Fitting a nanobody to a MORN repeat protein

The surface this nanobody covers is a spread of beta strands and connecting loops on a MORN repeat protein from Bacteroidota. Aromatic and aliphatic side chains lie across it, mixed with polar and charged ones.

Target sequence: MDFNKKNILTVTVIFLQLSCELPKTKNNVVVHYKKITANRELPQGVTINGLKQGLWIDYDTLGHFRSSVSFLNGIENGEFRIFGEFGKLVQKVDIQEGKYNGRFENYGENGKIYAMGNYKNNKKIGDWLYYDDNGVLTEQEKWDNGKMLSKKVFKK

Starting nanobody: QVQLVESGGGLVQAGGSLRLSCAASGYIDPNDAMGWFRQAPGKEREGVAAMQWDGRYTLYADSVKGRFTISRDKGKNTVYLQMDSLKPEDTATYYCAAFLPRLVPDDNSHWGQGTQVTVSS

Computed backbone of the complex, before any changes:
Amino acid sequence: MDFNKKNILTVTVIFLQLSCELPKTKNNVVVHYKKITANRELPQGVTINGLKQGLWIDYDTLGHFRSSVSFLNGIENGEFRIFGEFGKLVQKVDIQEGKYNGRFENYGENGKIYAMGNYKNNKKIGDWLYYDDNGVLTEQEKWDNGKMLSKKVFKK
Amino acid sequence: QVQLVESGGGLVQAGGSLRLSCAASGYIDPNDAMGWFRQAPGKEREGVAAMQWDGRYTLYADSVKGRFTISRDKGKNTVYLQMDSLKPEDTATYYCAAFLPRLVPDDNSHWGQGTQVTVSS
Repeated sequence: MDFNKKNILTVTVIFLQLSCELPKTKNNVVVHYKKITANRELPQGVTINGLKQGLWIDYDTLGHFRSSVSFLNGIENGEFRIFGEFGKLVQKVDIQEGKYNGRFENYGENGKIYAMGNYKNNKKIGDWLYYDDNGVLTEQEKWDNGKMLSKKVFKK
Repeated sequence: QVQLVESGGGLVQAGGSLRLSCAASGYIDPNDAMGWFRQAPGKEREGVAAMQWDGRYTLYADSVKGRFTISRDKGKNTVYLQMDSLKPEDTATYYCAAFLPRLVPDDNSHWGQGTQVTVSS
């Protein structure tokens, strides 16, 4: 988009009030839906100029959550969640720029974390902790850049 | 570094069945997924079925749900795709992958070479 030179002198923030003469780029915003039944559809997410933006949700055939992840300019960026039967959370992981980067958590059928750790650019780092159904630590791994350094198994 | 070798593809009549196998050599992280993707000529690669290696969840594409079954044998380091009630639209190259779960595997994913499935009418 080509602004008039006078408009360039104005503080950029005020340009966002966007007098109607903003010749401006127009954003093609499309809301996407998933059909569950003939009479029921649920919102999945938004594209702006063909690129996914913000939270995207997928659903099973009963309308429960199957997965969710946020996008920034078509690239996964935010928390990725995977859901099991009846929309029960089974996995959660942070993604930055399309890669696992941050906290990872797996959930057992009791709803408690049974595995957690961290990724950096798709590679395991640091401590990885595993728990039984009672929340008792059963295993600890140490990782550096995708390589396991040690593994300790705890007796009950 | 894991290597993946698919087998079990072939030519089958509509309504028939095939079972694909994918043998992995090397370590598969229990928190990772293994699964099947497919690509027909002129189409984008799409997910078919996936499961966490630890076995805690499975996912299916809506188009194959109820017809295809993913399973694994940890002792053989192998994942399987049982394909029943095959349709001509299931014709594609099927790829096995080991990947961190997401909508589309990224460049850090490991892929097999693919096996052709052709369903004749």

All structures and outcomes here are computed, with each verdict on binding drawn from a modelled interface and none from a measurement. Residues are numbered sequentially along each chain, without an antibody numbering scheme. Each step mutates the baseline, meaning the best design so far.

The first step is Y27G+R102I, and predicted affinity falls. In CDR3, the binder's Arg102 forms a salt bridge with target Glu76. Isoleucine gives that up, lying against target Phe80, Gln91, Val93 and Tyr100, while binder Pro101 loses its backbone hydrogen bond to Tyr100. Gly27 in CDR1 also loses a faint contact with target Trp143, so either mutation could be responsible.

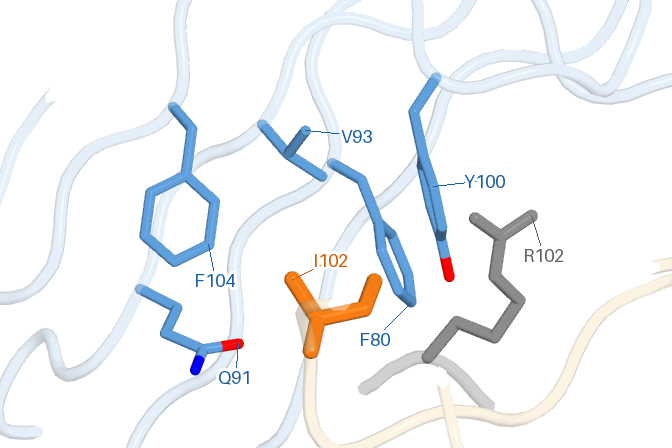
R102I near target Phe80, Gln91 and Tyr100, with the old side chain gray, the new one orange and target residues blue. Here and below, any dashes link polar atoms that lie close in one sampled model; a bond that most other predictions lack is treated as absent in the text.

With Y27M+L59F, predicted affinity holds level. Phenylalanine in CDR2 rests on target Ile82, which leucine only grazes, and binder Asp54 gains a hydrogen bond to target Tyr114. Met27 finds no lasting partner. The added contacts bring no net gain, and the baseline stays.

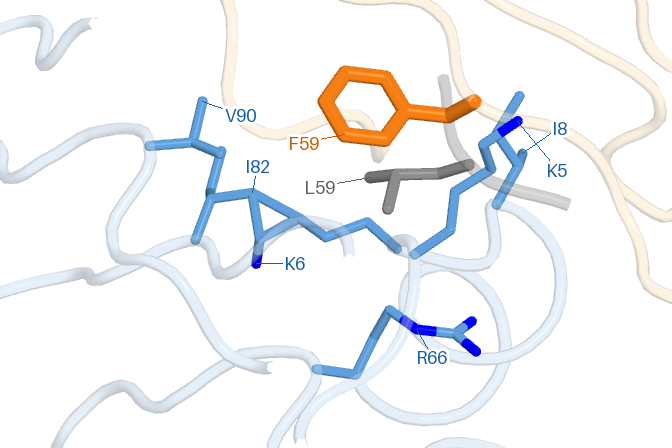
L59F with target Arg66, Ile82 and Val90.

R56S+R102K lowers predicted affinity. Lysine keeps arginine's salt bridge and aromatic neighbours, but in CDR2 the short Ser56 meets target Glu109, where arginine lies along target Tyr114. Losing that cover over the ring may matter, as may the renewed loss of binder Pro101's backbone bond.

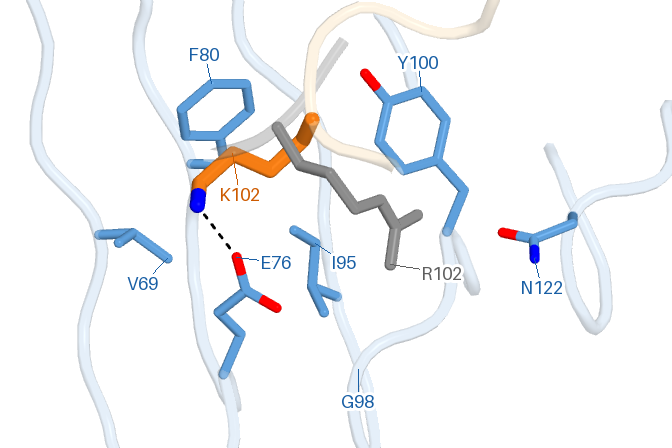
R102K with target Glu76, Phe80 and Tyr100.

Predicted affinity falls sharply with D29Y+D106Q, and the model cannot place the binder reliably. Asp29 in CDR1 pairs with target Lys124, whereas Asp106 in CDR3 only brushes target Asn122. Tyrosine cannot supply the negative charge, which makes the broken salt bridge the likelier cause.

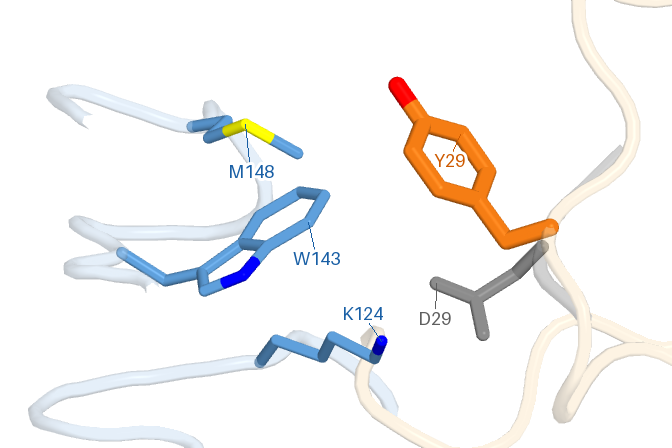
D29Y overlaid on the baseline pose, near target Lys124 and Trp143.

Next comes D54G+L103W, and predicted affinity drops. Tryptophan in CDR3 reaches target Ile82 and Val90, replacing leucine's light contacts, and Gly54 bonds to target Tyr114 through its backbone. However, the binder shifts: its Gln52 and Arg56 let go of Tyr114, and its framework Asp62 loses a salt bridge with target Arg66. The new contacts apparently cost more than they return.

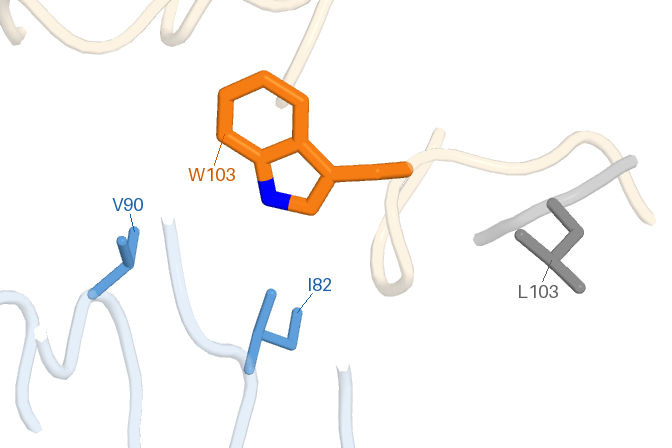
L103W with target Ile82 and Val90.

Y57L+R102T leaves predicted affinity about where it is. Leu57 in CDR2 keeps tyrosine's contact with target Val90 and adds Ile82. Threonine gives up the Glu76 salt bridge but hydrogen bonds to target Tyr100, and binder Gln52 and Asp54 gain hydrogen bonds too. That salt bridge seems replaceable.

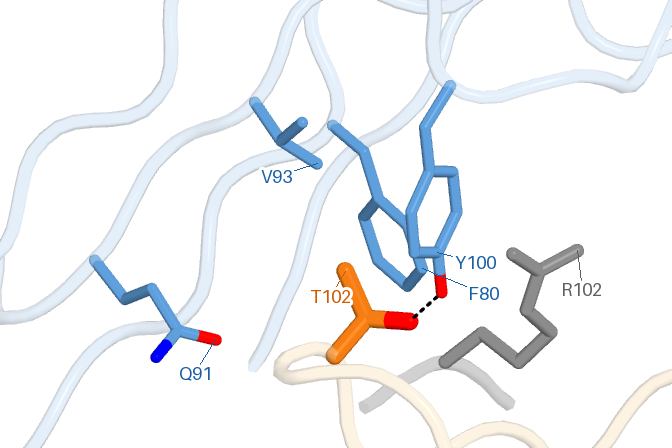
R102T with target Phe80, Gln91 and Tyr100.

N31Y+L100Y brings a steep fall in predicted affinity, with no dependable model of the complex. In the baseline, CDR1's Asn31 touches target Phe104 and hydrogen bonds to target Asn106 and Tyr130. CDR3's Leu100 nestles against target Tyr100, Tyr119 and Asn122. Either site may be too tight for an aromatic ring.

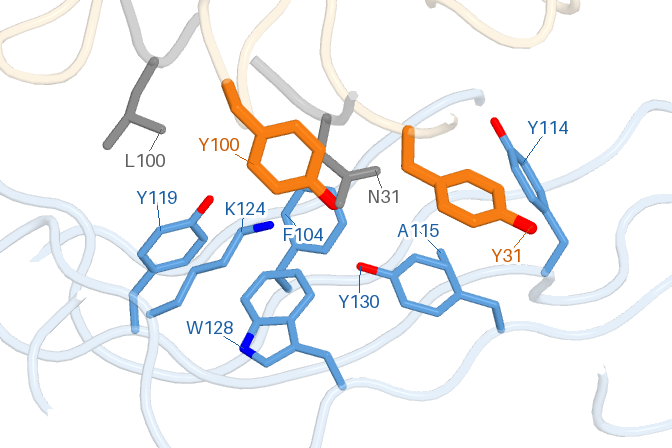
N31Y and L100Y with target Phe104, Tyr119 and Tyr130.

Under Y27F+L59I, predicted affinity falls. The binder's faint contacts with target Trp143 and Ile82 disappear, and neither new side chain finds a steady partner. Such small changes do little to explain the result.

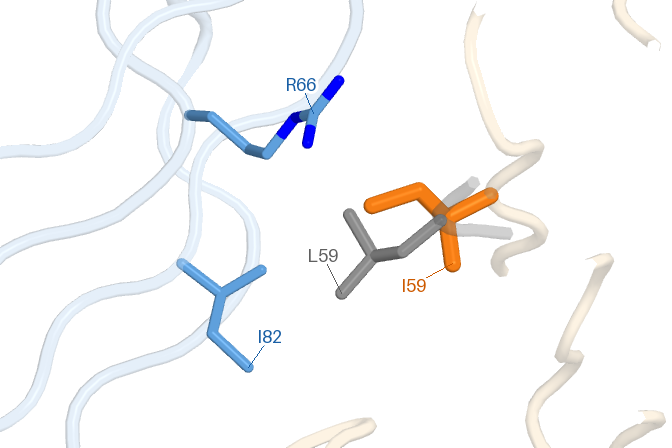
L59I with target Arg66 and Ile82.

The next step, N31L+S109A, raises predicted affinity. Leucine trades asparagine's hydrogen bonds for close contact with target Ala115, Trp128 and Tyr130, a largely hydrophobic pocket well suited to a nonpolar side chain. Binder position 109 in CDR3 has no stable contact before or after, so Leu31 is the probable source, though it is not tested alone. Both mutations enter the baseline.

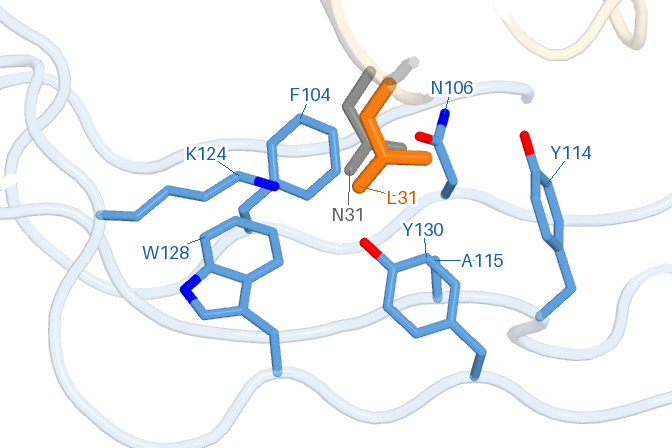
N31L with target Ala115, Trp128 and Tyr130.

Y27K+L31I sends predicted affinity far down and leaves the binder's placement uncertain. Isoleucine branches closer to the backbone than leucine and may fit the Trp128 pocket poorly. Lysine also puts a charge where binder Tyr27 skims target Trp143 and Met148, so the cause is unresolved.

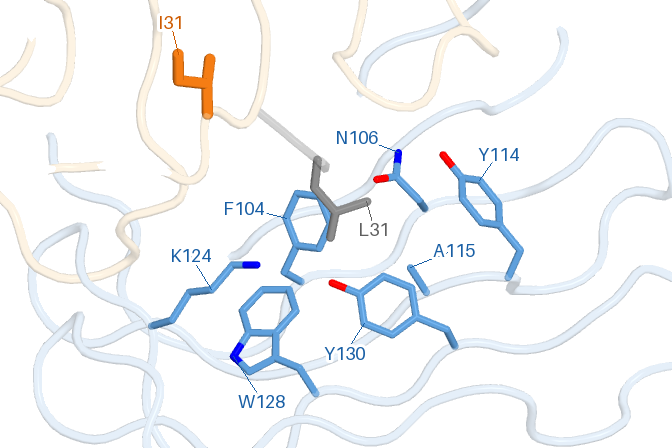
L31I overlaid on the baseline pose, near target Ala115, Trp128 and Tyr130.

For Y57Q+D106P, predicted affinity plunges, again without a trustworthy structure. In this baseline, binder Tyr57 lies against target Val90 and Tyr114 and hydrogen bonds to the backbone of target Tyr107. Glutamine offers less hydrophobic surface, while proline, replacing an aspartate that hardly meets the target, could distort CDR3.

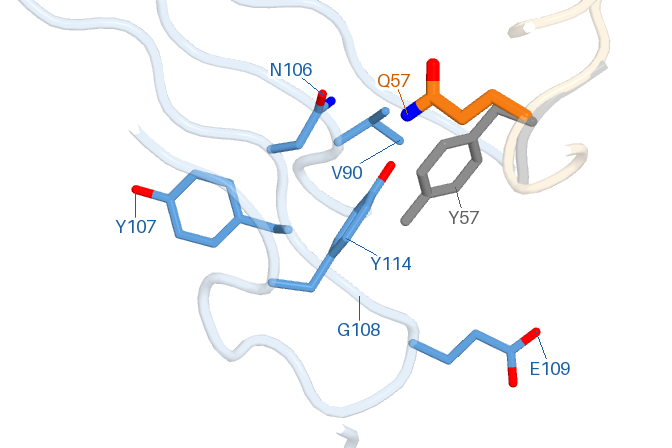
Y57Q overlaid on the baseline pose, near target Val90, Tyr107 and Tyr114.

D32S+R56K+D106E also cuts predicted affinity heavily, and no reliable pose emerges. Binder Arg56 here covers target Tyr114 and pairs with target Asp133. Lysine keeps the charge but lacks the flat guanidinium group that suits a ring. The two binder aspartates only graze target Tyr119 and Asn122, though they might support their own loops.

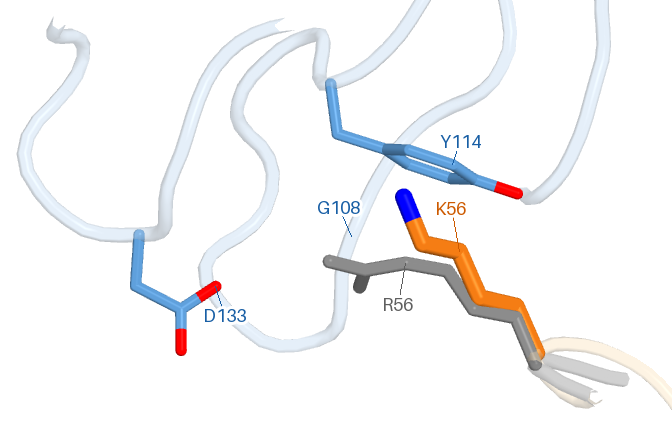
R56K overlaid on the baseline pose, near target Tyr114 and Asp133.

Y57I+R102F makes little difference to predicted affinity. Ile57 retains only target Val90, and Phe102 leaves target Glu76 and Tyr100 for Ile82. As the binder shifts, its Leu103 takes up contact and a backbone bond with Tyr100, while its Leu100 loses target Tyr119. Gains and losses appear to cancel.

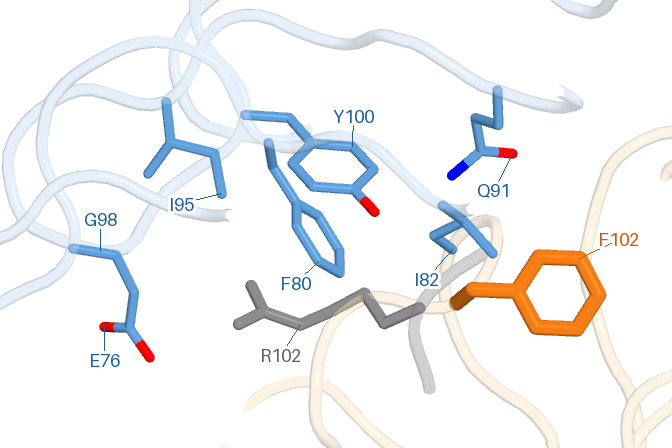
R102F with target Glu76, Ile82 and Tyr100.

With Y57S+P101V, predicted affinity falls a long way and the complex cannot be modelled with confidence. Serine is probably too small and polar to cover target Val90. Valine replaces a proline that touches target Gln91, Tyr100 and Phe104 and makes backbone bonds to the first two, so CDR3 may suffer as well.

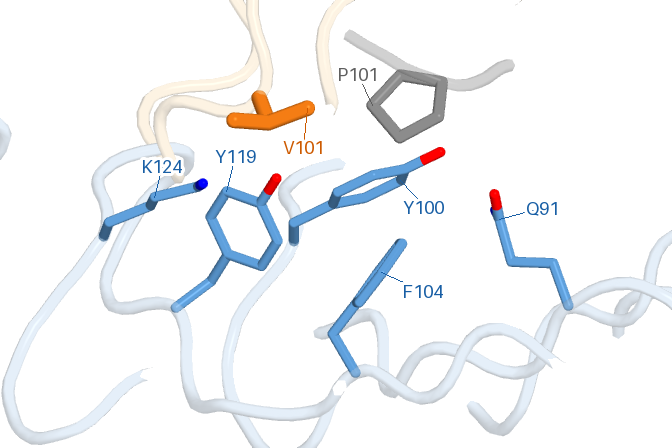
P101V overlaid on the baseline pose, near target Gln91, Tyr100 and Phe104.

Y57F+L59I keeps predicted affinity roughly unchanged. Phe57 lacks the hydroxyl and loses the bond to target Tyr107, but sits against target Ile82 and Val90, while Ile59 leans more firmly on target Arg66 than leucine does. Hydrophobic bulk at binder position 57 seems to count for more than that bond.

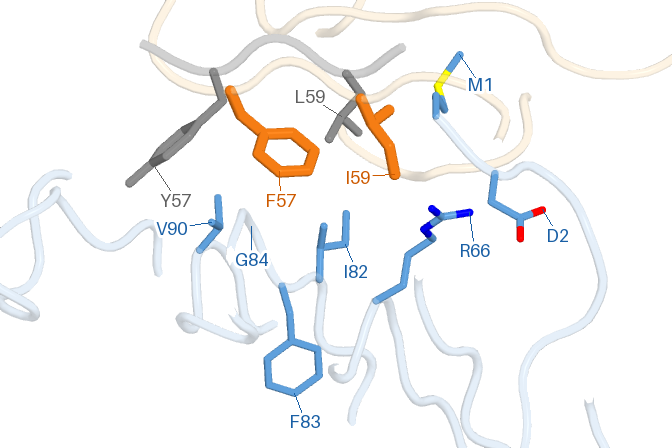
Y57F and L59I with target Arg66, Ile82 and Val90.

Predicted affinity rises with T58K+P101G+R102L. Glycine keeps only a trace of proline's contacts, but the binder moves and its Leu100 gains a backbone bond to target Tyr100. Leu102 exchanges the Glu76 salt bridge for contact with target Ile82 and Gln91, plus a backbone bond to Gln91. Position 58 in CDR2 stays clear of the target. Glycine's flexibility may let CDR3 settle differently, but no mutation is isolated. All three carry forward.

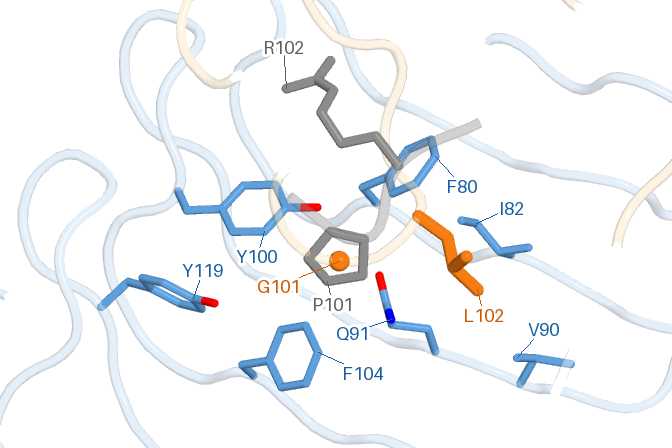
R102L and P101G with target Ile82, Gln91 and Tyr100.

L31F+D107E produces a large fall in predicted affinity. Phenylalanine loses all of leucine's contacts with target Phe104, Ala115, Trp128 and Tyr130, suggesting that the ring does not fit. Glu107 in CDR3 reaches further than aspartate, forming a salt bridge with target Lys99 and a hydrogen bond to target Asn122, but this apparently cannot make up for the empty pocket.

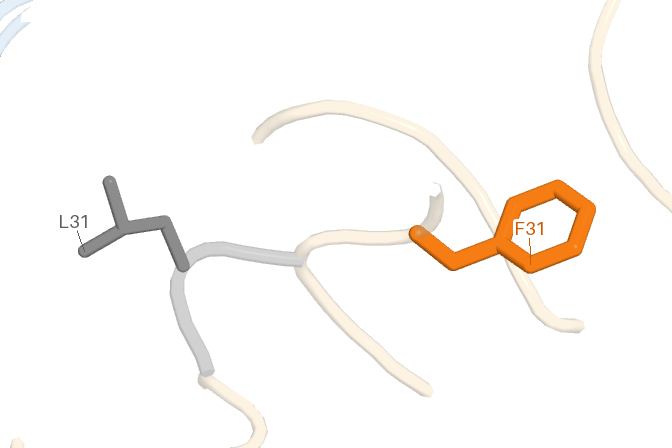
L31F, with no target residue close enough to be drawn.

With L59F+L102I, predicted affinity rises. Phe59 spreads over target Ile82, Phe83 and Gly84, where leucine just grazes Ile82. Ile102 keeps its contact with target Gln91 but loses the backbone bond and Ile82, and binder Val104 takes over target Phe80 from Leu103. Both mutations are kept. Both residues also appear in earlier steps without a gain, so their value seems to depend on the surrounding sequence.

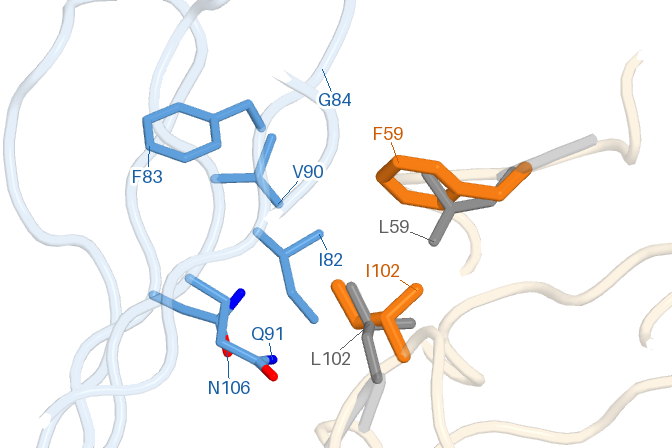
L102I and L59F with target Ile82, Phe83, Gly84 and Gln91.

This design, carrying N31L+T58K+L59F+P101G+R102I+S109A, is the best overall, with a confidently modelled interface and predicted affinity far above the start.

Final nanobody: QVQLVESGGGLVQAGGSLRLSCAASGYIDPLDAMGWFRQAPGKEREGVAAMQWDGRYKFYADSVKGRFTISRDKGKNTVYLQMDSLKPEDTATYYCAAFLGILVPDDNAHWGQGTQVTVSS

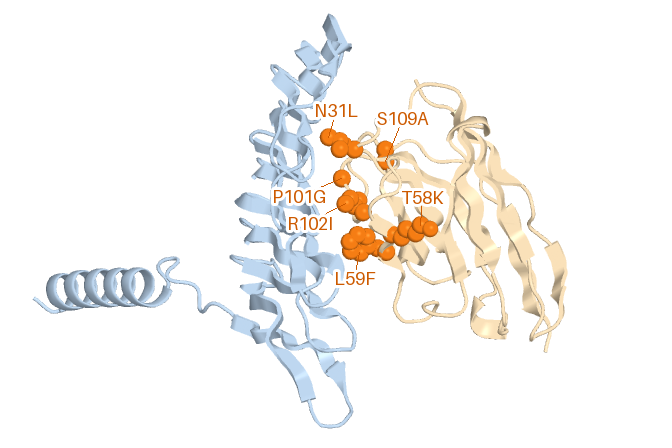
The final complex, with the target pale blue, the binder pale orange and side chains that differ from the start as orange spheres.

For this target, the predictions favor well-fitted hydrophobic contacts framed by a few polar ones. Binder position 31 does best with leucine in the pocket of target Phe104, Ala115, Trp128 and Tyr130. Position 57 suits a sizeable hydrophobic or aromatic side chain over target Val90, and phenylalanine at 59 covers target Ile82 to Gly84. In CDR3, the favored arrangement has Leu100 against target Tyr100 and Tyr119, then glycine, then aliphatic residues at 102 to 104 meeting target Gln91, Ile82 and Phe80. The salt bridge to target Glu76 is dispensable.

Around these, the predictions favor keeping binder Asp29 and Asp62 paired with target Lys124 and Arg66, and binder Gln52, Asp54 and Arg56 gathered at target Tyr114. They argue against aromatic rings or isoleucine at binder position 31, polar glutamine or serine at 57, added bulk at 100 or 103, and replacing Arg56 or Asp106. Each of these warnings comes from combined mutations, so none is pinned on one residue alone.